A methionine sits in the middle of the surface we are looking at, its flexible, oily side chain exposed on a helix, with hydrophobic neighbours to one side and arginines to the other. It belongs to our target, a cyclic nucleotide-binding domain-containing protein from Parvularcula marina.

Here is the target: MQTSVSQPIENSVGVNSATDNDTRDVDFRLFRKVDSDEVDFPAGTEIMTPGETSRTMYIIKSGVVAVQVNGKTVDEFGEGKIFGEMGIVDPKPHTASVIAKTDVVAYAVSEQQFLQMISTAPTFALRVMRVLARRARAMNTRMSGNS

And here is the starting design, a 70-residue minibinder that meets it with two helices: NLSEEQKSKARSRLIDYFLKEIERMQKEFYEKKKKNKGDKGKVKEIIKEFGKNLFKLLKKFLKLWRSISQ

This is the structural model for those sequences.
């Protein structure tokens, strides 16, 4: 029995229908229309350093980043994924490193640029807002369940 | 001063409110676009209004989230 009654057609603007995954991130490279700076991180660069804070999220255009805790890789993100987005919601000191595993090209999106994006690309901004909410809930659960 | 349990409940309610409003606004947005299909001027106005409302919602979320977390 089909329990999903009204799944939107996958190509409502033809840009995000095939990218749903376990992290529920869409392919955020479609933000190429967003007025965001491209930045290059040579392999080995520490993009996010433990103990620092930032209000910048990154959309990976090409390459792979590794998330490291105590020198051990605990996660990797490739093209179309985002990281650092929680800093927009709750800017706290980073607890992990984010390292360019390969040469990485990314879009750097500041809090101000994210807010401007809502005015110009609300459909894509909506998807980022849902990722933010999901990750905020996960963070809240960890804070309340184990603190 | 709120306890950590009270902060957690407040954050959970805020997240639920945020997700509920996103869903409501998205549904309203698509319904308005569908009703005005073919009127490009009206559709542009609908998109602009939707963006303004998302901006207000996000500002409210960030403000309240930061307030609770302090």
């Amino acid at each position: 029995m089909q329990t999903s009654v009204s799944q939107p057609i996958e190509n409502s603007v033809g840009v995000n229908s095939a990218t749903d995954n376990d992290t529920r991130d869409v392919d955020f490279r479609l933000f190429r229309k967003v007025d965001s700076d491209e930045v290059d991180f040579p392999a080995g660069t520490e993009i996010m350093t433990p103990g620092e804070t930032s209000r910048t999220m990154y959309i990976i255009k090409s390459g792979v980043v590794a998330v490291q805790v105590n020198g051990k890789t605990v996660d990797e993100f490739g093209e179309g994924k985002i990281f650092g987005e929680m800093g927009i919601v709750d800017p706290k000191p980073h607890t992990a490193s984010v390292i360019a595993k390969t040469d990485v090209v990314a879009y750097a999106v500041s809090e101000q640029q994210f807010l401007q994006m809502i005015s110009t690309a609300p459909t894509f901004a909506l998807r980022v807002m849902r990722v933010l909410a999901r990750r905020a809930r996960a963070m809240n659960t960890r804070m309340s369940g184990n603190s | 001063n709120l306890s950590e349990e009270q902060k957690s409940k407040a954050r959970s309610r805020l997240i639920d409110y945020f997700l509920k409003e996103i869903e409501r606004m998205q549904k309203e947005f698509y319904e308005k676009k569908k009703k005005n299909k073919g009127d490009k001027g009206k559709v542009k106005e609908i998109i602009k209004e939707f963006g303004k409302n998302l901006f207000k919602l996000l500002k409210k979320f960030l403000k309240l989230w930061r307030s609770i977390s302090q």

No affinity measurements lie behind what follows; the structures and outcomes alike are predictions. We compare each mutant with the working design, meaning the best one so far. Swaps are always in the binder, and residues numbered above 70 are always the target's.

## F18Y/F61H

The predicted binding outcome for F18Y/F61H, set against the starting design, is a loss. F18 lies against the target's M129 and A133, and tyrosine keeps only M129. On the second helix, F61 rests on V89, whereas histidine just grazes A136. Both swaps add polarity at hydrophobic contacts, which may be the cost, though we cannot divide it between them.

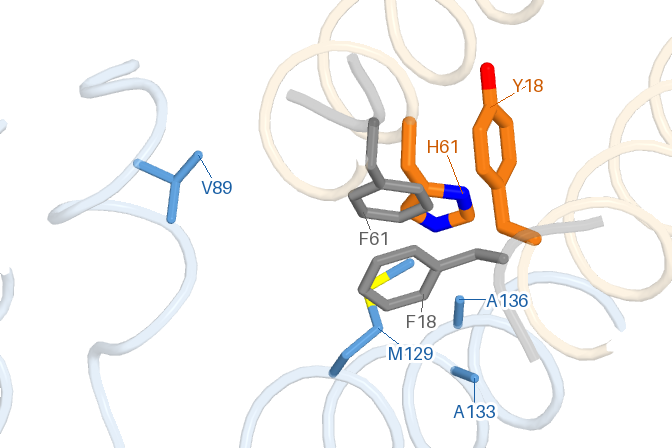
F18Y/F61H near target V89, M129, A133 and A136, with old side chains in gray, new ones in orange and target residues in blue. Each close-up shows one of several predicted models, with close polar atoms joined by dashes; the text counts only contacts that most of the models share.

## I22N/Q26W

For I22N/Q26W, the computed change in binding is a decrease. I22 fits against the target's M129 and R130, while the polar asparagine only brushes L126 and M129. Tryptophan at 26 still meets L126 but gives up glutamine's hydrogen bond to R130. Loosening the hold around M129 and R130 is a likely explanation.

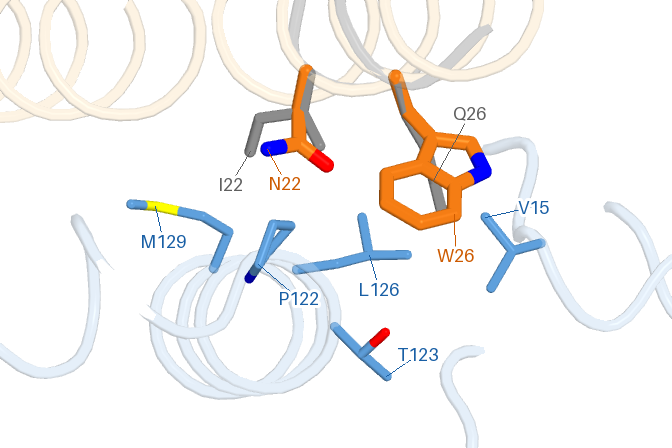
I22N/Q26W near target P122, T123, L126 and M129, with the old binder laid onto the new pose.

## L58F/S69N

When L58F/S69N goes into the working design, predicted binding improves. Leucine at 58 touches the target's F114. Phenylalanine keeps that contact and reaches across a hydrophobic pocket to I88, L115, I118, M129 and L132. Nearby, the binder's R66 gains a hydrogen bond to the backbone of V89.

Position 69 goes from no steady contact to skimming D90 and K92. Filling the pocket therefore looks like the main benefit, although neither swap is tested alone. We carry both forward.

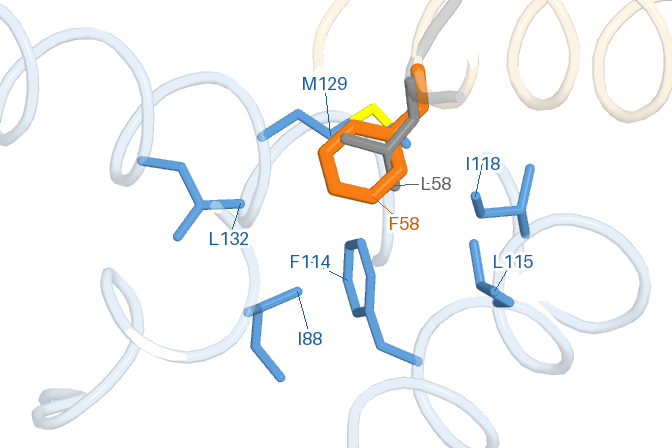
L58F among target I88, F114, L115, I118, M129 and L132.

## I15E/F18E/Q26H/L54F

The thing to know about I15E/F18E/Q26H/L54F is that it greatly weakens the modelled interaction. Position 15 leaves the target's A136 and R137, and position 18 loses A133. H26 trades L126 and R130 for P122 and the I118 backbone, while F54 trades P122 and L126 for A125. The whole binder sits differently, plausibly because two charges now interrupt the hydrophobic face of its first helix.

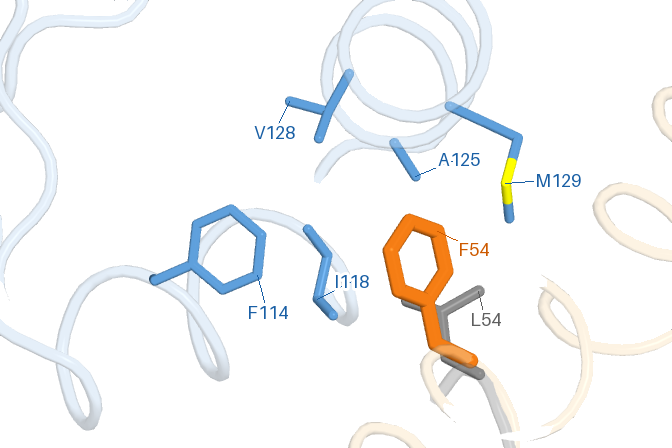
L54F near target F114, I118, A125, V128 and M129, with the old binder laid onto the new pose.

## L19E/I22L/Q26E/L62M

Introduce L19E/I22L/Q26E/L62M and what you get is an improvement in predicted binding. E19 still touches the target's A133 and adds a salt bridge to R137. E26 stays against L126 and turns a hydrogen bond with R130 into a salt bridge. L22 keeps M129 and R130 but drops L126, and M62 stays on V89, which the binder's F58 now reaches too.

Notice where these glutamates land: each finds an arginine while preserving the old packing. That probably helps, though the swaps come as a set. All four join the working design.

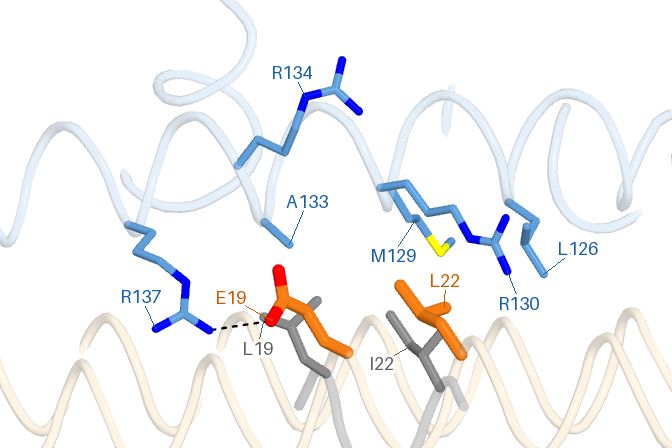
L19E/I22L beside target L126, M129, R130, A133 and R137.

## D16I/E19R/L22H/F29G

With D16I/E19R/L22H/F29G in place, the binder is predicted to fall far short of the working design. No reliable bound arrangement emerges, so we can only reason from what is removed. D16 and E19 both pair with the target's R137; now one is neutral and the other could repel it. Also gone are the leucine against M129 and R130 and the ring against T123, and glycine may destabilize the helix.

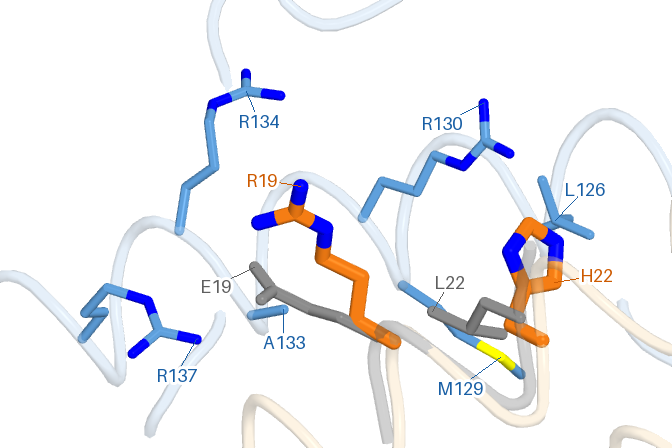
E19R/L22H near target M129, R130, A133 and R137, with the mutant laid onto the earlier design's pose.

## F58I/W65D

The computed outcome for F58I/W65D, relative to the working design, is a large loss. Of the pocket that F58 fills, isoleucine reaches only M129. W65 covers the target's M86, V89, D90 and A136, whereas aspartate meets just D90, negative charge beside negative charge. Contacts at binder positions 8, 22 and 29 slip as well. We seem to have pulled out two anchors at once.

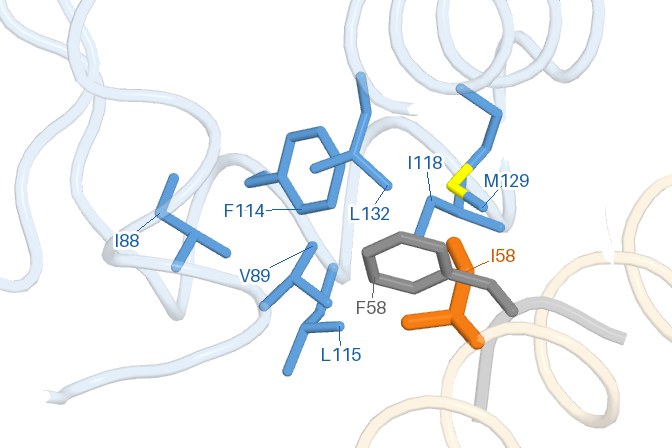
F58I among target I88, V89, F114, L115, I118, M129 and L132.

## R13I/V43I

For R13I/V43I, the predicted change in binding is essentially none. Neither position makes steady contact with the target before or after, which is presumably why even removing a charge goes unnoticed. We keep the working design as it is.

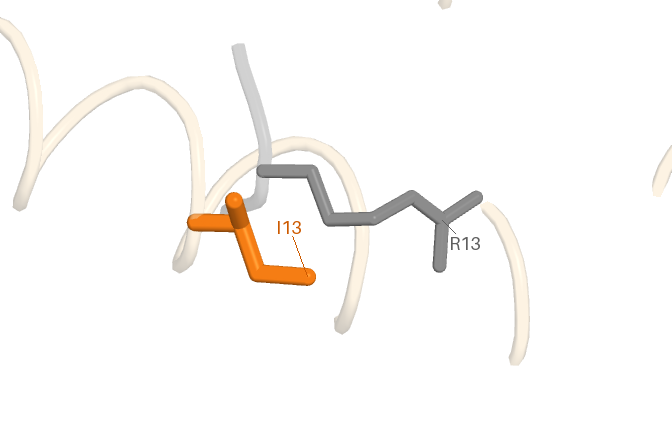
R13I, with no target residue close enough to be drawn.

## E19D/M62Y/W65L/N69R

When we bring in E19D/M62Y/W65L/N69R, modelled binding declines sharply. The shorter D19 keeps the salt bridge to the target's R137 but loses A133, and leucine reduces tryptophan's broad footprint to a glancing touch on A136.

There are new contacts, including Y62 with M86 and R69 with M143. But the binder shifts, its F18 leaves M129, and its F29 and F50 leave T123. Apparently the additions cannot repay the lost packing.

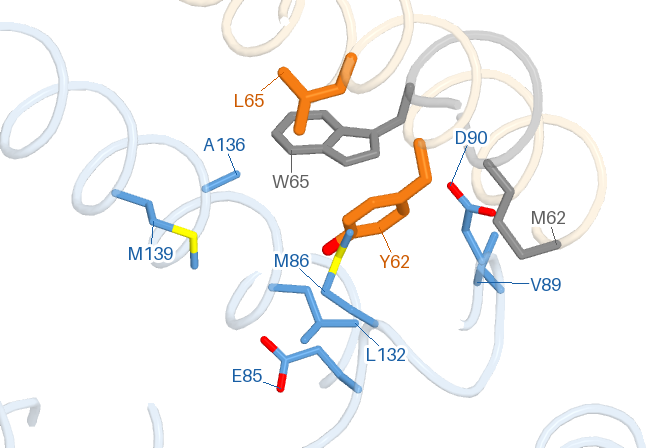
M62Y/W65L near target M86, V89, D90, A136 and M139.

## R11I/D16Q/W65Y/R66D

What to know about R11I/D16Q/W65Y/R66D is that it weakens the predicted interaction. Position 11 loses its hydrogen bond to the target's N140, and position 16 its salt bridge to R137. Tyrosine at 65 holds V89 and D90 but not M86 or A136. R66 hydrogen-bonds to the backbone of I88 and V89, while aspartate makes no lasting contact. Any of these losses could contribute.

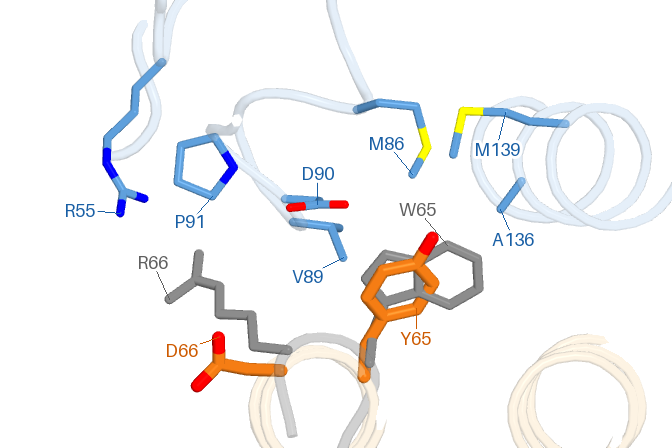
W65Y/R66D near target R55, M86, V89, D90 and A136.

## S8V/D16S

Introduce S8V/D16S and you get no real shift in computed binding. Valine gives up serine's side-chain hydrogen bonds but keeps the backbone bond to the target's N140 and leans on M143 and S144. S16 replaces the salt bridge to R137 with a hydrogen bond. Perhaps that suffices with the binder's E19 still there. Neither swap is kept.

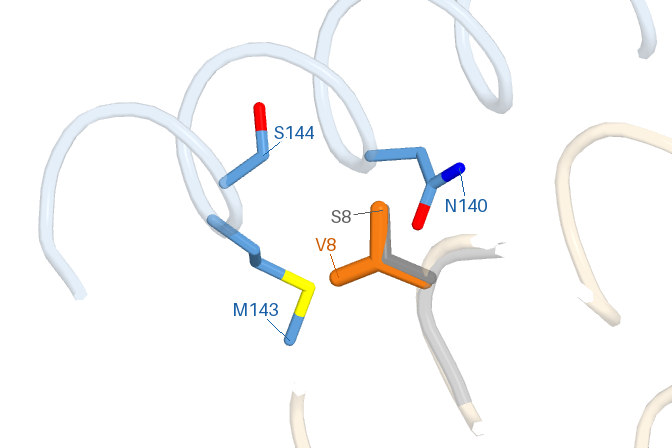
S8V beside target N140, M143 and S144.

## F29Y/S67L

With F29Y/S67L in place, the binder roughly matches the working design in predicted binding. Either ring at 29 rests on the target's T123, and position 67 stays clear of the interface. The binder's I47 loses P122 at no evident net cost, suggesting some tolerance at this edge. The working design stands.

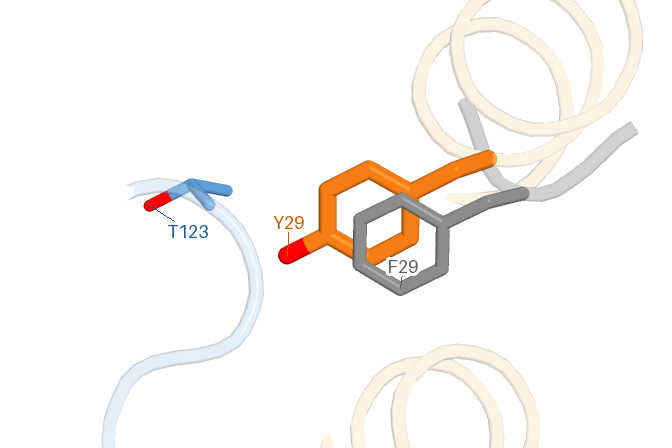
F29Y beside target T123.

## S12K/F50V/F61Y/R66W

The expected binding outcome for S12K/F50V/F61Y/R66W is a large loss. K12 puts a positive charge near the target's R137. F50 spans P122, T123 and L126, whereas the small valine scarcely reaches P122. Tryptophan at 66 loses arginine's backbone hydrogen bonds, while Y61 keeps V89. So repulsion, lost packing and lost hydrogen bonds may all be adding up.

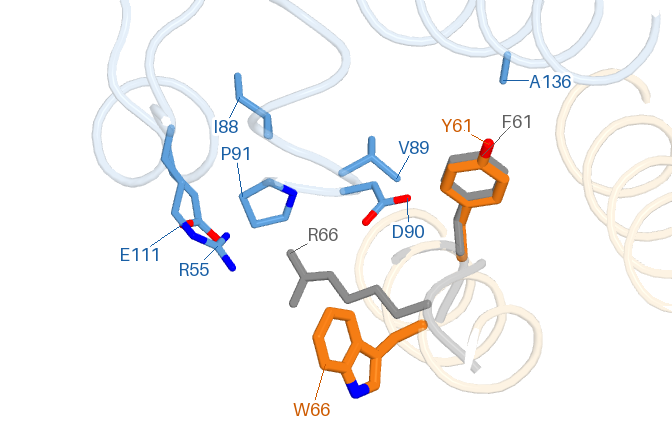
F61Y/R66W near target R55, I88, V89, D90 and A136.

## I47V/R66F

For I47V/R66F, modelled binding goes down. Valine still touches the target's P122, as isoleucine does, so suspicion falls on position 66. Phenylalanine only grazes D90, and its ring cannot donate hydrogen bonds to the backbone of I88 and V89. Arginine seems worth having here even with the target's positively charged R55 close by.

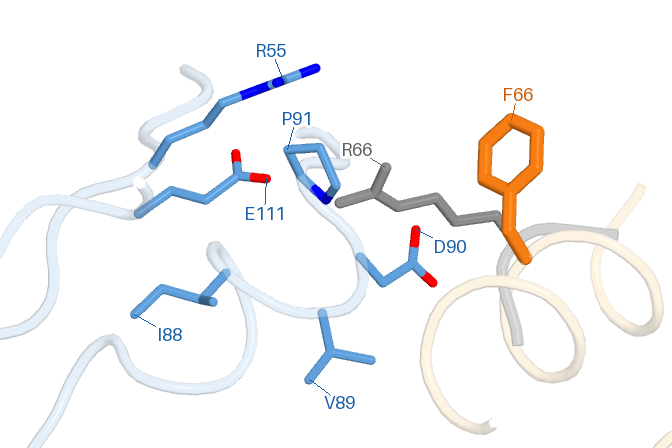
R66F near target R55, I88, V89 and D90.

## F61D/R66A

When F61D/R66A enters the working design, predicted binding declines. Aspartate abandons F61's contact with the target's V89, and alanine loses R66's hold on the neighbouring backbone. The binder's W65 gains a hydrogen bond to D90, but its F58 loses I88, and its F29 and F50 lose T123. This again fits a role for R66, though position 61 could share the blame.

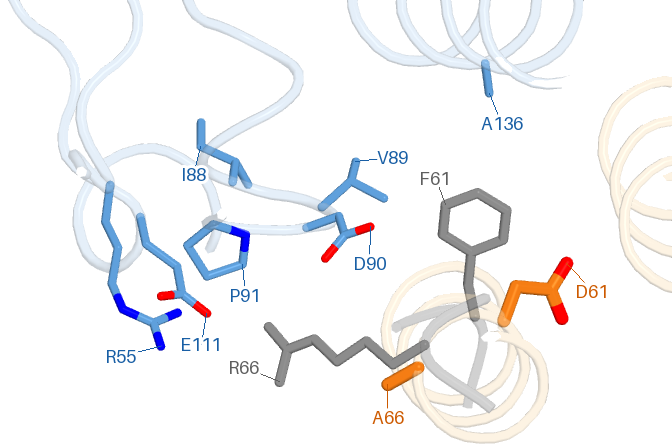
F61D/R66A near target R55, I88, V89, D90 and A136.

## S8V/M62V

The thing to know about S8V/M62V is that it weakens the computed interaction. V8 again keeps the backbone bond to the target's N140 and loses the side-chain bonds. V62 holds V89 and even adds M86, so its contacts do not explain the result. The binder shifts, rearranging its contacts around P122 and T123. Since S8V is tolerated alongside D16S, M62V is the likelier cause, perhaps because branched valine suits a helix less well than methionine.

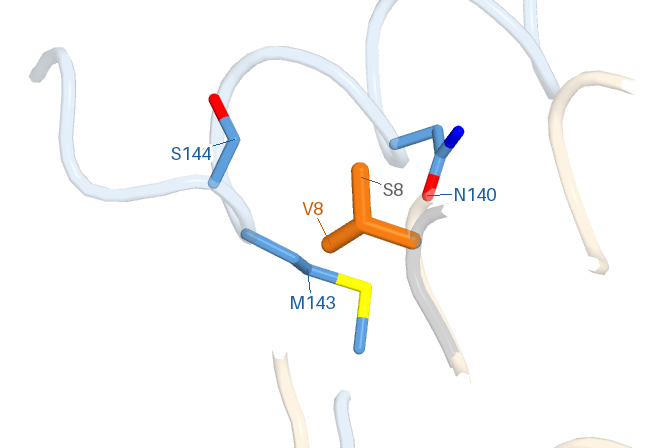
S8V near target N140, M143 and S144, with the old binder laid onto the new pose.

## What this target wants

The best design overall combines L58F/S69N with L19E/I22L/Q26E/L62M. It has a confidently modelled interface and is predicted to bind far better than the start.

Here is its sequence: NLSEEQKSKARSRLIDYFEKELERMEKEFYEKKKKNKGDKGKVKEIIKEFGKNLFKLFKKFMKLWRSINQ

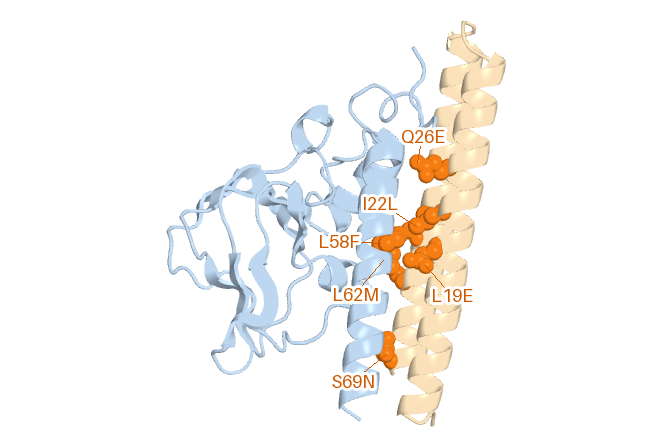
The whole final complex, with the target in pale blue, the binder in pale orange and side chains that differ from the start as orange spheres.

So what do the predictions favor? Our evidence comes from grouped swaps, but it points first to a hydrophobic centre. An aromatic F58 fills the pocket between the target's I88, F114 and M129, and the binder's F18, L22 and L54 gather around that same methionine. On the flanks, I15 meets A136, F50 covers P122 and L126, and F61 and M62 rest on V89. The large W65 spreads from M86 to A136.

Around that centre, the predictions favor matched polar groups: glutamates at binder positions 19 and 26 for the target's R137 and R130, and arginine at 66 for the backbone of I88 and V89. The binder's S8, R11 and D16 add further polar contacts, with some latitude at 8 and 16, as there is for the ring at 29.

And they favor avoiding smaller side chains at binder positions 50, 58 and 65, polar or charged replacements at 15, 18, 22 and 61, an acid at 65 beside the target's D90, and positive charges at 12 or 19 facing its R137.